# Side-chain changes in a nanobody against a ferritin-like protein

An aspartate on a helix, with two glutamates earlier in the chain and two hydrophobic residues just beyond it, marks the site examined here. The target was a ferritin/DPS domain-containing protein from Planctomycetota, possibly one domain of a longer chain, and the binder was a nanobody. All structures and binding effects were computed, and however plausible, none was measured.

Target sequence: MEDVCELLNDLLVIENRSLPMYLASARPWSGPEGAAAQAELSKIAVDQRRIVDILGGLIVSRGGMVDMGEFPMEFTDLHDLSVSFVLPQIIRRQRSDIVNIQRIAEQLSSDVACRSIAEEALGSAKGHLELLEELASARTVA

Starting nanobody: DVQLQESGGGLVQAGGSLRLSCAASGSIFDLFEIGWWRQAPGKEREFVARIRVSIRTKLADSVKGRFTISIDSAENTLALQMNRLKPEDTAVYYCFADNTDDYWGQGTQVTVSS

Backbone model:
Amino acid sequence: MEDVCELLNDLLVIENRSLPMYLASARPWSGPEGAAAQAELSKIAVDQRRIVDILGGLIVSRGGMVDMGEFPMEFTDLHDLSVSFVLPQIIRRQRSDIVNIQRIAEQLSSDVACRSIAEEALGSAKGHLELLEELASARTVA
Amino acid sequence: DVQLQESGGGLVQAGGSLRLSCAASGSIFDLFEIGWWRQAPGKEREFVARIRVSIRTKLADSVKGRFTISIDSAENTLALQMNRLKPEDTAVYYCFADNTDDYWGQGTQVTVSS
Repeated sequence: MEDVCELLNDLLVIENRSLPMYLASARPWSGPEGAAAQAELSKIAVDQRRIVDILGGLIVSRGGMVDMGEFPMEFTDLHDLSVSFVLPQIIRRQRSDIVNIQRIAEQLSSDVACRSIAEEALGSAKGHLELLEELASARTVA
Repeated sequence: DVQLQESGGGLVQAGGSLRLSCAASGSIFDLFEIGWWRQAPGKEREFVARIRVSIRTKLADSVKGRFTISIDSAENTLALQMNRLKPEDTAVYYCFADNTDDYWGQGTQVTVSS
């Protein structure tokens, strides 16, 4: 039995506790090498924040309680690492998140409003993956 | 295909503690859900605890406050810390993962004596 609010909270946590959200806030890179990555992560975080806000509203409207998710402490291990090391890990996690988002969207098929937001999150996540892959490719050419 | 292997089961006196581990063949962070179920003799498997999307924890009401579920990222293992054990916690404990398909470990016996 899939509870709609449980699925919405699963999606909310994916969006709220992602590496882009953490790195956009922590801003671990200060040199020109990291500036492009930081800019892309900031754009991704803006998109994810908007989705989190919408999901919070849907959860409350359906009588649920919002679960923002506990901070993933393993992310602090990445804080002091170079862009070249962290970027592949961001991409790997983004691919995993896309699979989970798609799964959540499929399970929301009987709730049009919730399914619609999940599909938007999925499309957004795929676009974000393309940006991250382009960033990784540009670094190897330079 | 995910391979799961439990460890840490055994015999313990009531009130004692035990820590179960579940090793996974792939990254636990890629799994939609990973958790623990248990089966006492003659009963159906019942939910104990799980983590969804590597972050969202849930525990069965019967174990809340006594059990803690966590992921050890360095060892790529799922842990179940069981405190204040009771005879009714006696069961085979199974590691479970949900990723496209359901995957189960072989189980580890936990026996709590009075």

Residues are numbered sequentially along each chain, without an antibody scheme. Every change was made in the binder, and each design was compared with the best so far, called the reference.

## 1. Position 100

The first design had serine in place of Thr100, a CDR3 residue that only grazed the target's Arg103. Predicted binding was essentially unchanged, and the starting nanobody remained the reference. Serine made the same marginal contact, suggesting that threonine's methyl group contributed little here.

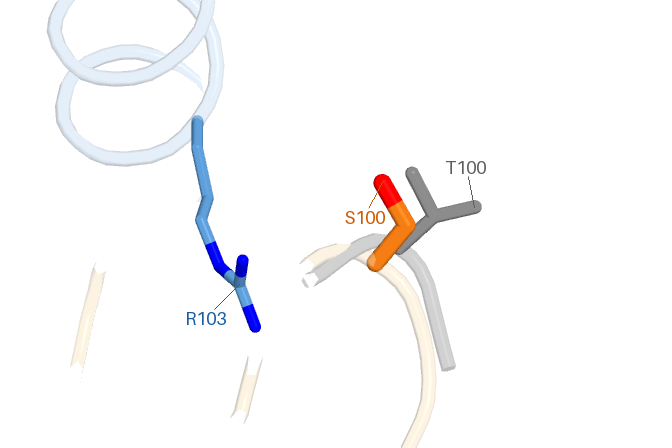
Serine in place of Thr100 beside target Arg103, with the old side chain gray, the new one orange and the target's residues blue. The close-ups each come from a single predicted structure, whose polar contacts are dashed; only those that persist from model to model count as bonds in the text.

## 2. Position 32

Asparagine was tried in place of Phe32, whose CDR1 ring lay against target Asn100, Arg103 and Ile104. The calculation disfavored this change. Asparagine retained only the Arg103 contact, and the pose shifted, costing binder Asp30 its salt bridge with target Arg92. A small amide probably covered this partly nonpolar patch less well.

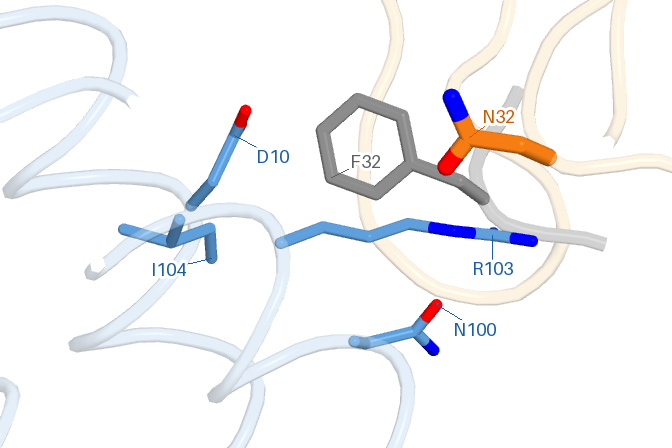
Asparagine in place of Phe32, with target Asn100, Arg103 and Ile104.

## 3. Position 56

This design carried tyrosine in place of Arg56 in CDR2. The arginine had formed salt bridges with target Glu6, Asp10 and Asp67, hydrogen-bonded to the Glu6 backbone, and packed against Asn9, Asp10 and Val13. The change was predicted to weaken binding greatly, and no reliable pose emerged. A neutral ring presumably could not satisfy three clustered carboxylates.

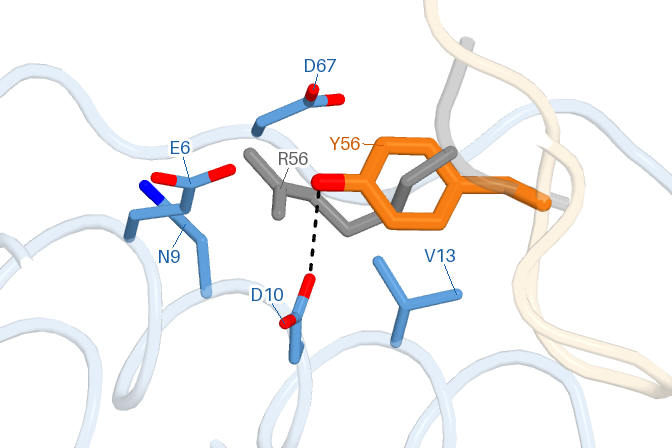
Tyrosine in place of Arg56, with target Glu6, Asp10 and Asp67.

## 4. Position 29

In CDR1, leucine was put in place of Phe29, which rested on target Glu74. The design came out ahead in the prediction and became the reference. Leucine had no persistent target contact, but the pose moved. Binder Arg50 gained a salt bridge with target Glu2, and binder Ile55 reached target Asp10 and Ile14. Other contacts lapsed, including the bridge to target Arg92. Any benefit was probably indirect, arising from this repositioning.

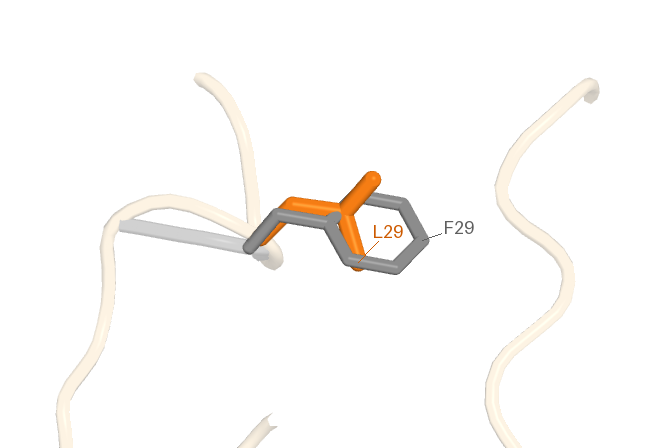
Leucine in place of Phe29, with the old binder laid onto the new pose and no target residue near enough to draw.

## 5. Position 32

Glutamine came next in place of Phe32, which now packed only against target Arg103. This was a much poorer predicted binder. Glutamine still lay on Arg103, although binder Asp98 lost its salt bridge to that residue. As with asparagine, a polar side chain seemed ill suited to the position.

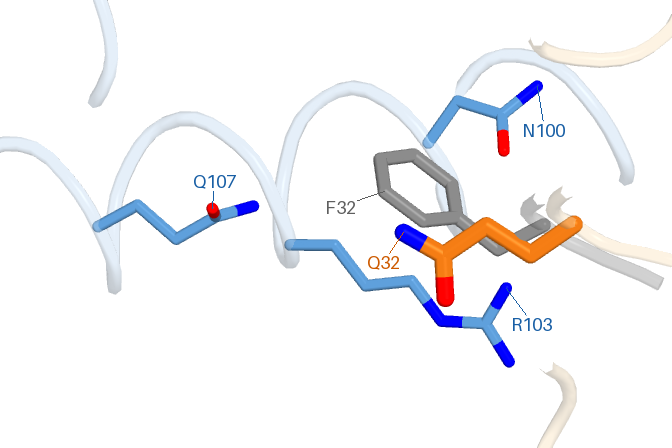
Glutamine in place of Phe32, with target Asn100, Arg103 and Gln107.

## 6. Position 100

The Leu29 reference received serine in place of Thr100, still at the fringe of target Arg103. The two designs came out level in the prediction, so the reference stood. Serine kept the glancing contact, while the bridge from binder Asp98 to Arg103 disappeared. Losing that bridge was apparently not costly in itself.

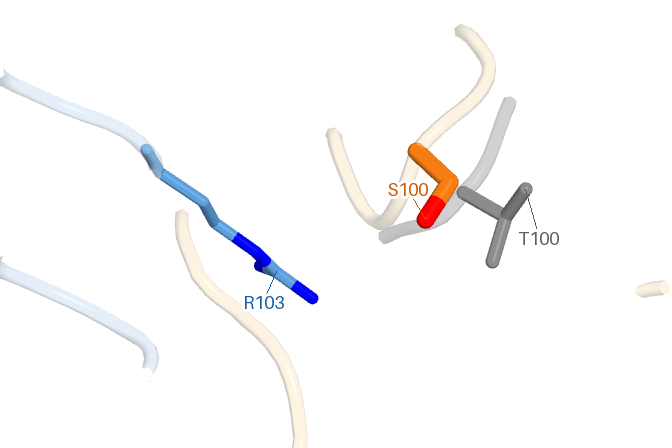
Serine in place of Thr100, next to target Arg103.

## 7. Position 32

Glutamate in place of Phe32 put a negative charge where the ring had met target Arg103. The calculation strongly disfavored it. Glutamate did form a salt bridge with Arg103, but binder Asp98 lost its own, and binder Arg56 lost its hydrogen bond to the backbone of target Glu6. The new ion pair may merely have displaced an existing one while sacrificing nonpolar surface.

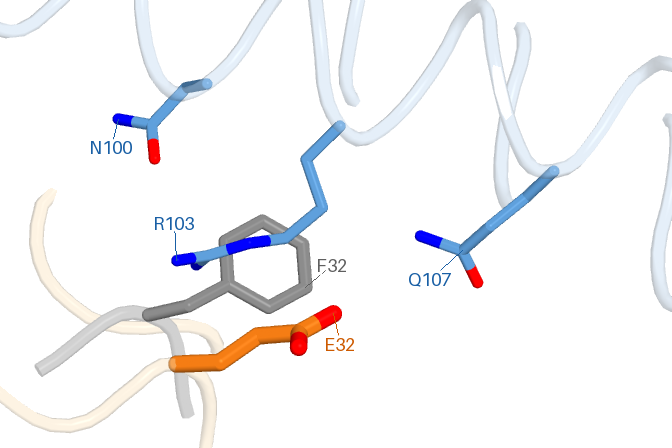
Glutamate in place of Phe32, with target Asn100, Arg103 and Gln107.

## 8. Positions 32, 34 and 100

This design combined leucine in place of Phe32, valine in place of Ile34 and serine in place of Thr100. Phe32 had packed on target Arg103, Thr100 had brushed it, and Ile34 had no regular target contact. Together the changes were predicted to impair binding severely. Leucine lay against target Val99 instead, and the other two made no lasting contact. Reduced coverage of Arg103 may have mattered, but no single change could be blamed.

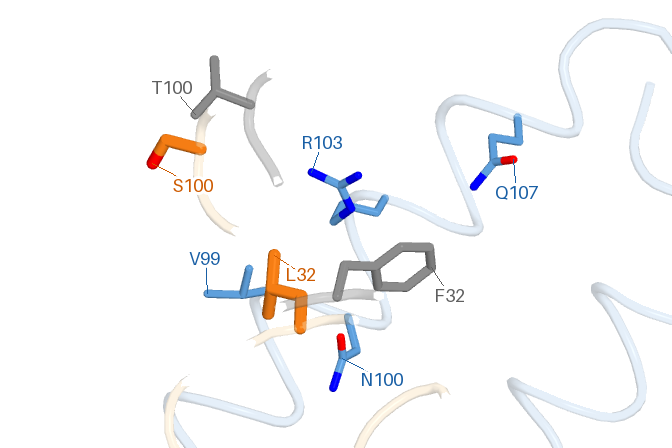
Leucine in place of Phe32 and serine in place of Thr100, with target Val99 and Arg103.

## 9. Positions 32, 56 and 58

Tyrosine in place of Phe32 accompanied asparagine in place of Arg56 and arginine in place of Lys58. The old residues had contacted, respectively, the target's Arg103, its acidic cluster and its Glu6. The design fell far behind in the prediction and could not be placed confidently. Given design 3, losing Arg56 was a likely cause, though the other changes may have contributed.

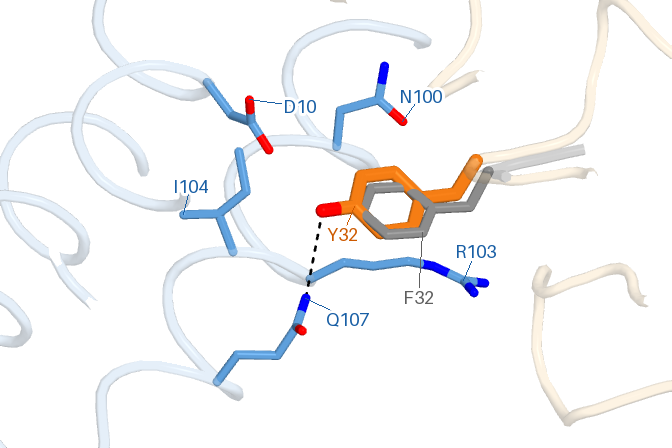
Tyrosine in place of Phe32, with target Asn100, Arg103 and Ile104.

## 10. Position 52

Asparagine was introduced in place of Arg52, a CDR2 residue that formed salt bridges with target Glu2 and Asp10. Binding was predicted to weaken sharply, and the model settled on no dependable pose. Asparagine probably lacked both the reach and the charge to engage these acids.

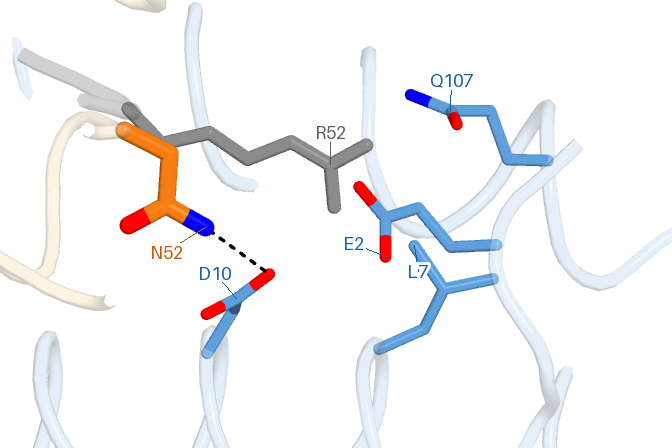
Asparagine in place of Arg52, with target Glu2 and Asp10.

## 11. Positions 50, 98 and 99

Here glutamine stood in place of Arg50, serine in place of Asp98 and valine in place of Asn99. Arg50 had paired with target Glu2 and Glu6, while Asp98 bound target Arg103 by a salt bridge and Asn99 by a backbone hydrogen bond. The combination was heavily disfavored by the calculation. Serine and the valine backbone both hydrogen-bonded to Arg103, but glutamine made no stable contact, and binder Arg56 let go of target Glu6 and Val13. Removing complementary charges from both sides of the site was a plausible cause.

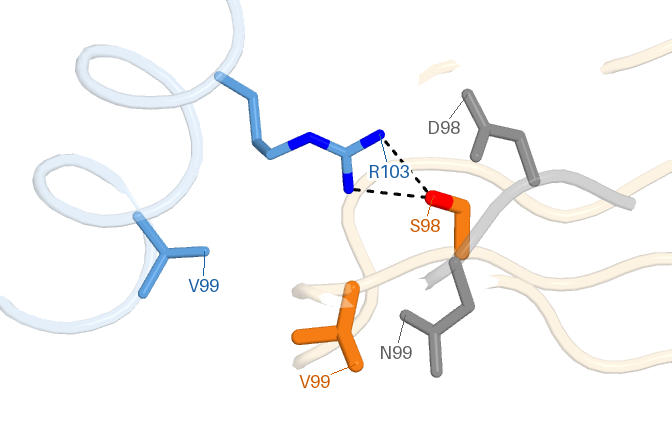
Valine in place of Asn99 and serine in place of Asp98, with target Val99 and Arg103.

## 12. Positions 32, 99 and 101

This design had leucine in place of Phe32, phenylalanine in place of Asn99 and arginine in place of Asp101. Phe32 and the Asn99 backbone had engaged target Arg103, whereas Asp101 had no consistent partner. The set was predicted to improve binding and became the reference.

In a shifted pose, leucine packed against target Asn100, Arg103 and Ile104, and its backbone hydrogen-bonded to Asn100. The new phenylalanine covered target Val99, while the new arginine scarcely reached Arg103. Binder Asp30 regained target Arg92 and Ser96, although CDR2 shed some contacts. Broader packing on this helix may explain the gain, but no change was isolated, and leucine had also appeared in the disfavored design 8.

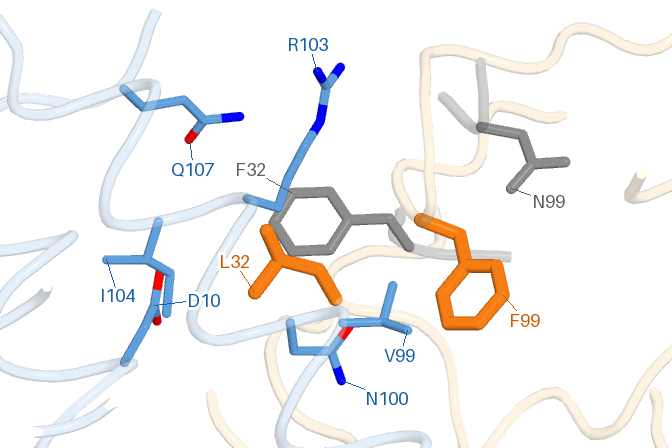
Leucine in place of Phe32 and phenylalanine in place of Asn99, with target Val99, Asn100, Arg103 and Ile104.

## 13. Positions 32, 98 and 99

Phenylalanine in place of Leu32 was joined by serine in place of Asp98 and glycine in place of Phe99. Leu32 had spanned target Asn100, Arg103 and Ile104, Asp98 had bound target Arg103 and Gln107, and Phe99 had covered target Val99. The result was a poorer predicted binder. Position 32 lost target Asn100, while serine and the glycine backbone offered only hydrogen bonds to Arg103. Together these probably fell short of the packing and ion pair they replaced.

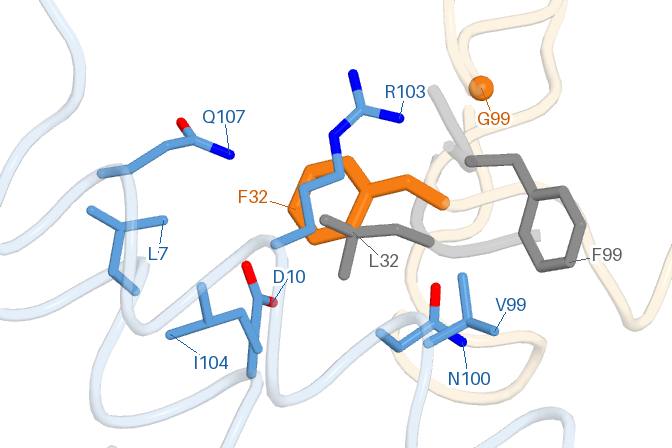
Phenylalanine in place of Leu32 and glycine in place of Phe99, with target Val99, Asn100, Arg103 and Ile104.

## 14. Position 100

Serine was again tried in place of Thr100, which now lightly touched target Val99 and Arg103. The calculation favored the change, and this design became the reference. Serine's own contacts stayed marginal, but binder Phe99 now also packed against target Asn100. The smaller residue may have let that ring settle, which would fit its lack of effect before Phe99 was present.

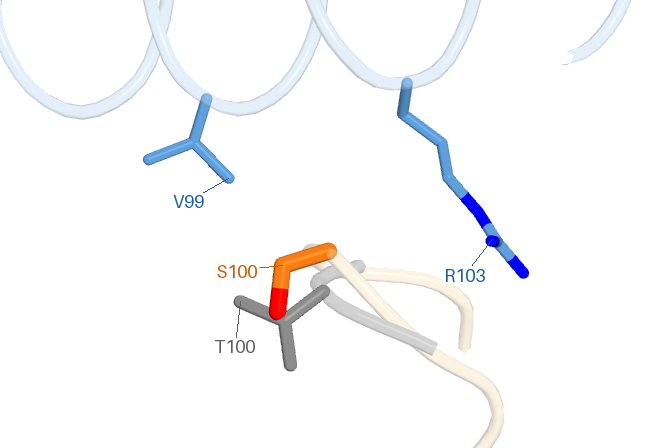
Serine in place of Thr100, with target Val99 and Arg103.

## 15. Position 52

Alanine was put in place of Arg52, which lay against target Glu2 and Asp10 and formed a salt bridge with the latter. The design came out far behind in the prediction, with no trustworthy pose. As with asparagine, losing a long cationic side chain was the likely reason.

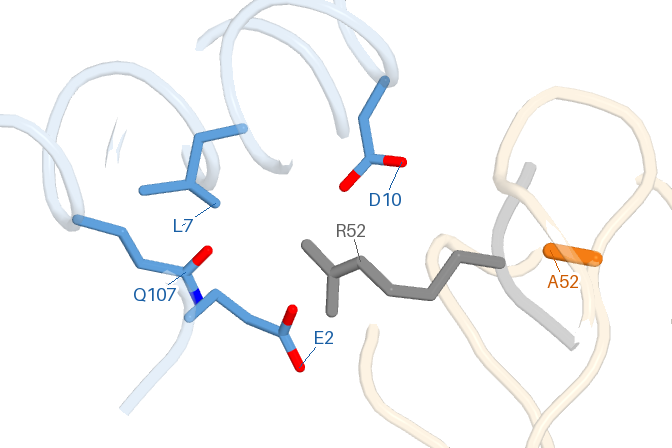
Alanine in place of Arg52, laid onto the earlier design's pose, with target Glu2 and Asp10.

## What the predictions favor at this site

Design 14 was the best overall, a far better predicted binder than the start, with a confidently modelled interface. It carried forward Leu29, Leu32, Phe99, Ser100 and Arg101.

Final nanobody: DVQLQESGGGLVQAGGSLRLSCAASGSILDLLEIGWWRQAPGKEREFVARIRVSIRTKLADSVKGRFTISIDSAENTLALQMNRLKPEDTAVYYCFADFSRDYWGQGTQVTVSS

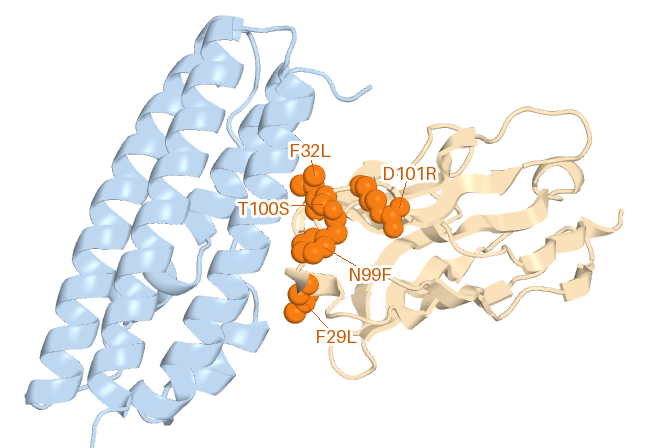
The final complex, with the target pale blue, the binder pale orange and side chains that differ from the start as orange spheres.

On the target's acidic side, the predictions favored long, positive side chains: binder Arg52 at target Asp10, and binder Arg56 among target Glu6, Asp10 and Asp67. Beside them, binder Val53 and Ile55 supplied nonpolar cover for target Val13, with Val53 also reaching Ile14.

The target's more basic helix was matched by acids and hydrophobic side chains. Binder Asp30 paired with target Arg92 and Arg93, and binder Asp98 and Asp102 with target Arg103, though none was tested alone. Binder Leu32 and Phe99, favored as part of a set, covered the target's surface from Ser96 to Ile104, and serine was preferred at binder position 100 in that setting. At position 29, leucine was preferred to phenylalanine and finally rested on target Glu74.

The predictions argued chiefly against neutral replacements for binder Arg52 or Arg56, and against amide or acidic side chains at position 32, even one that formed a new salt bridge.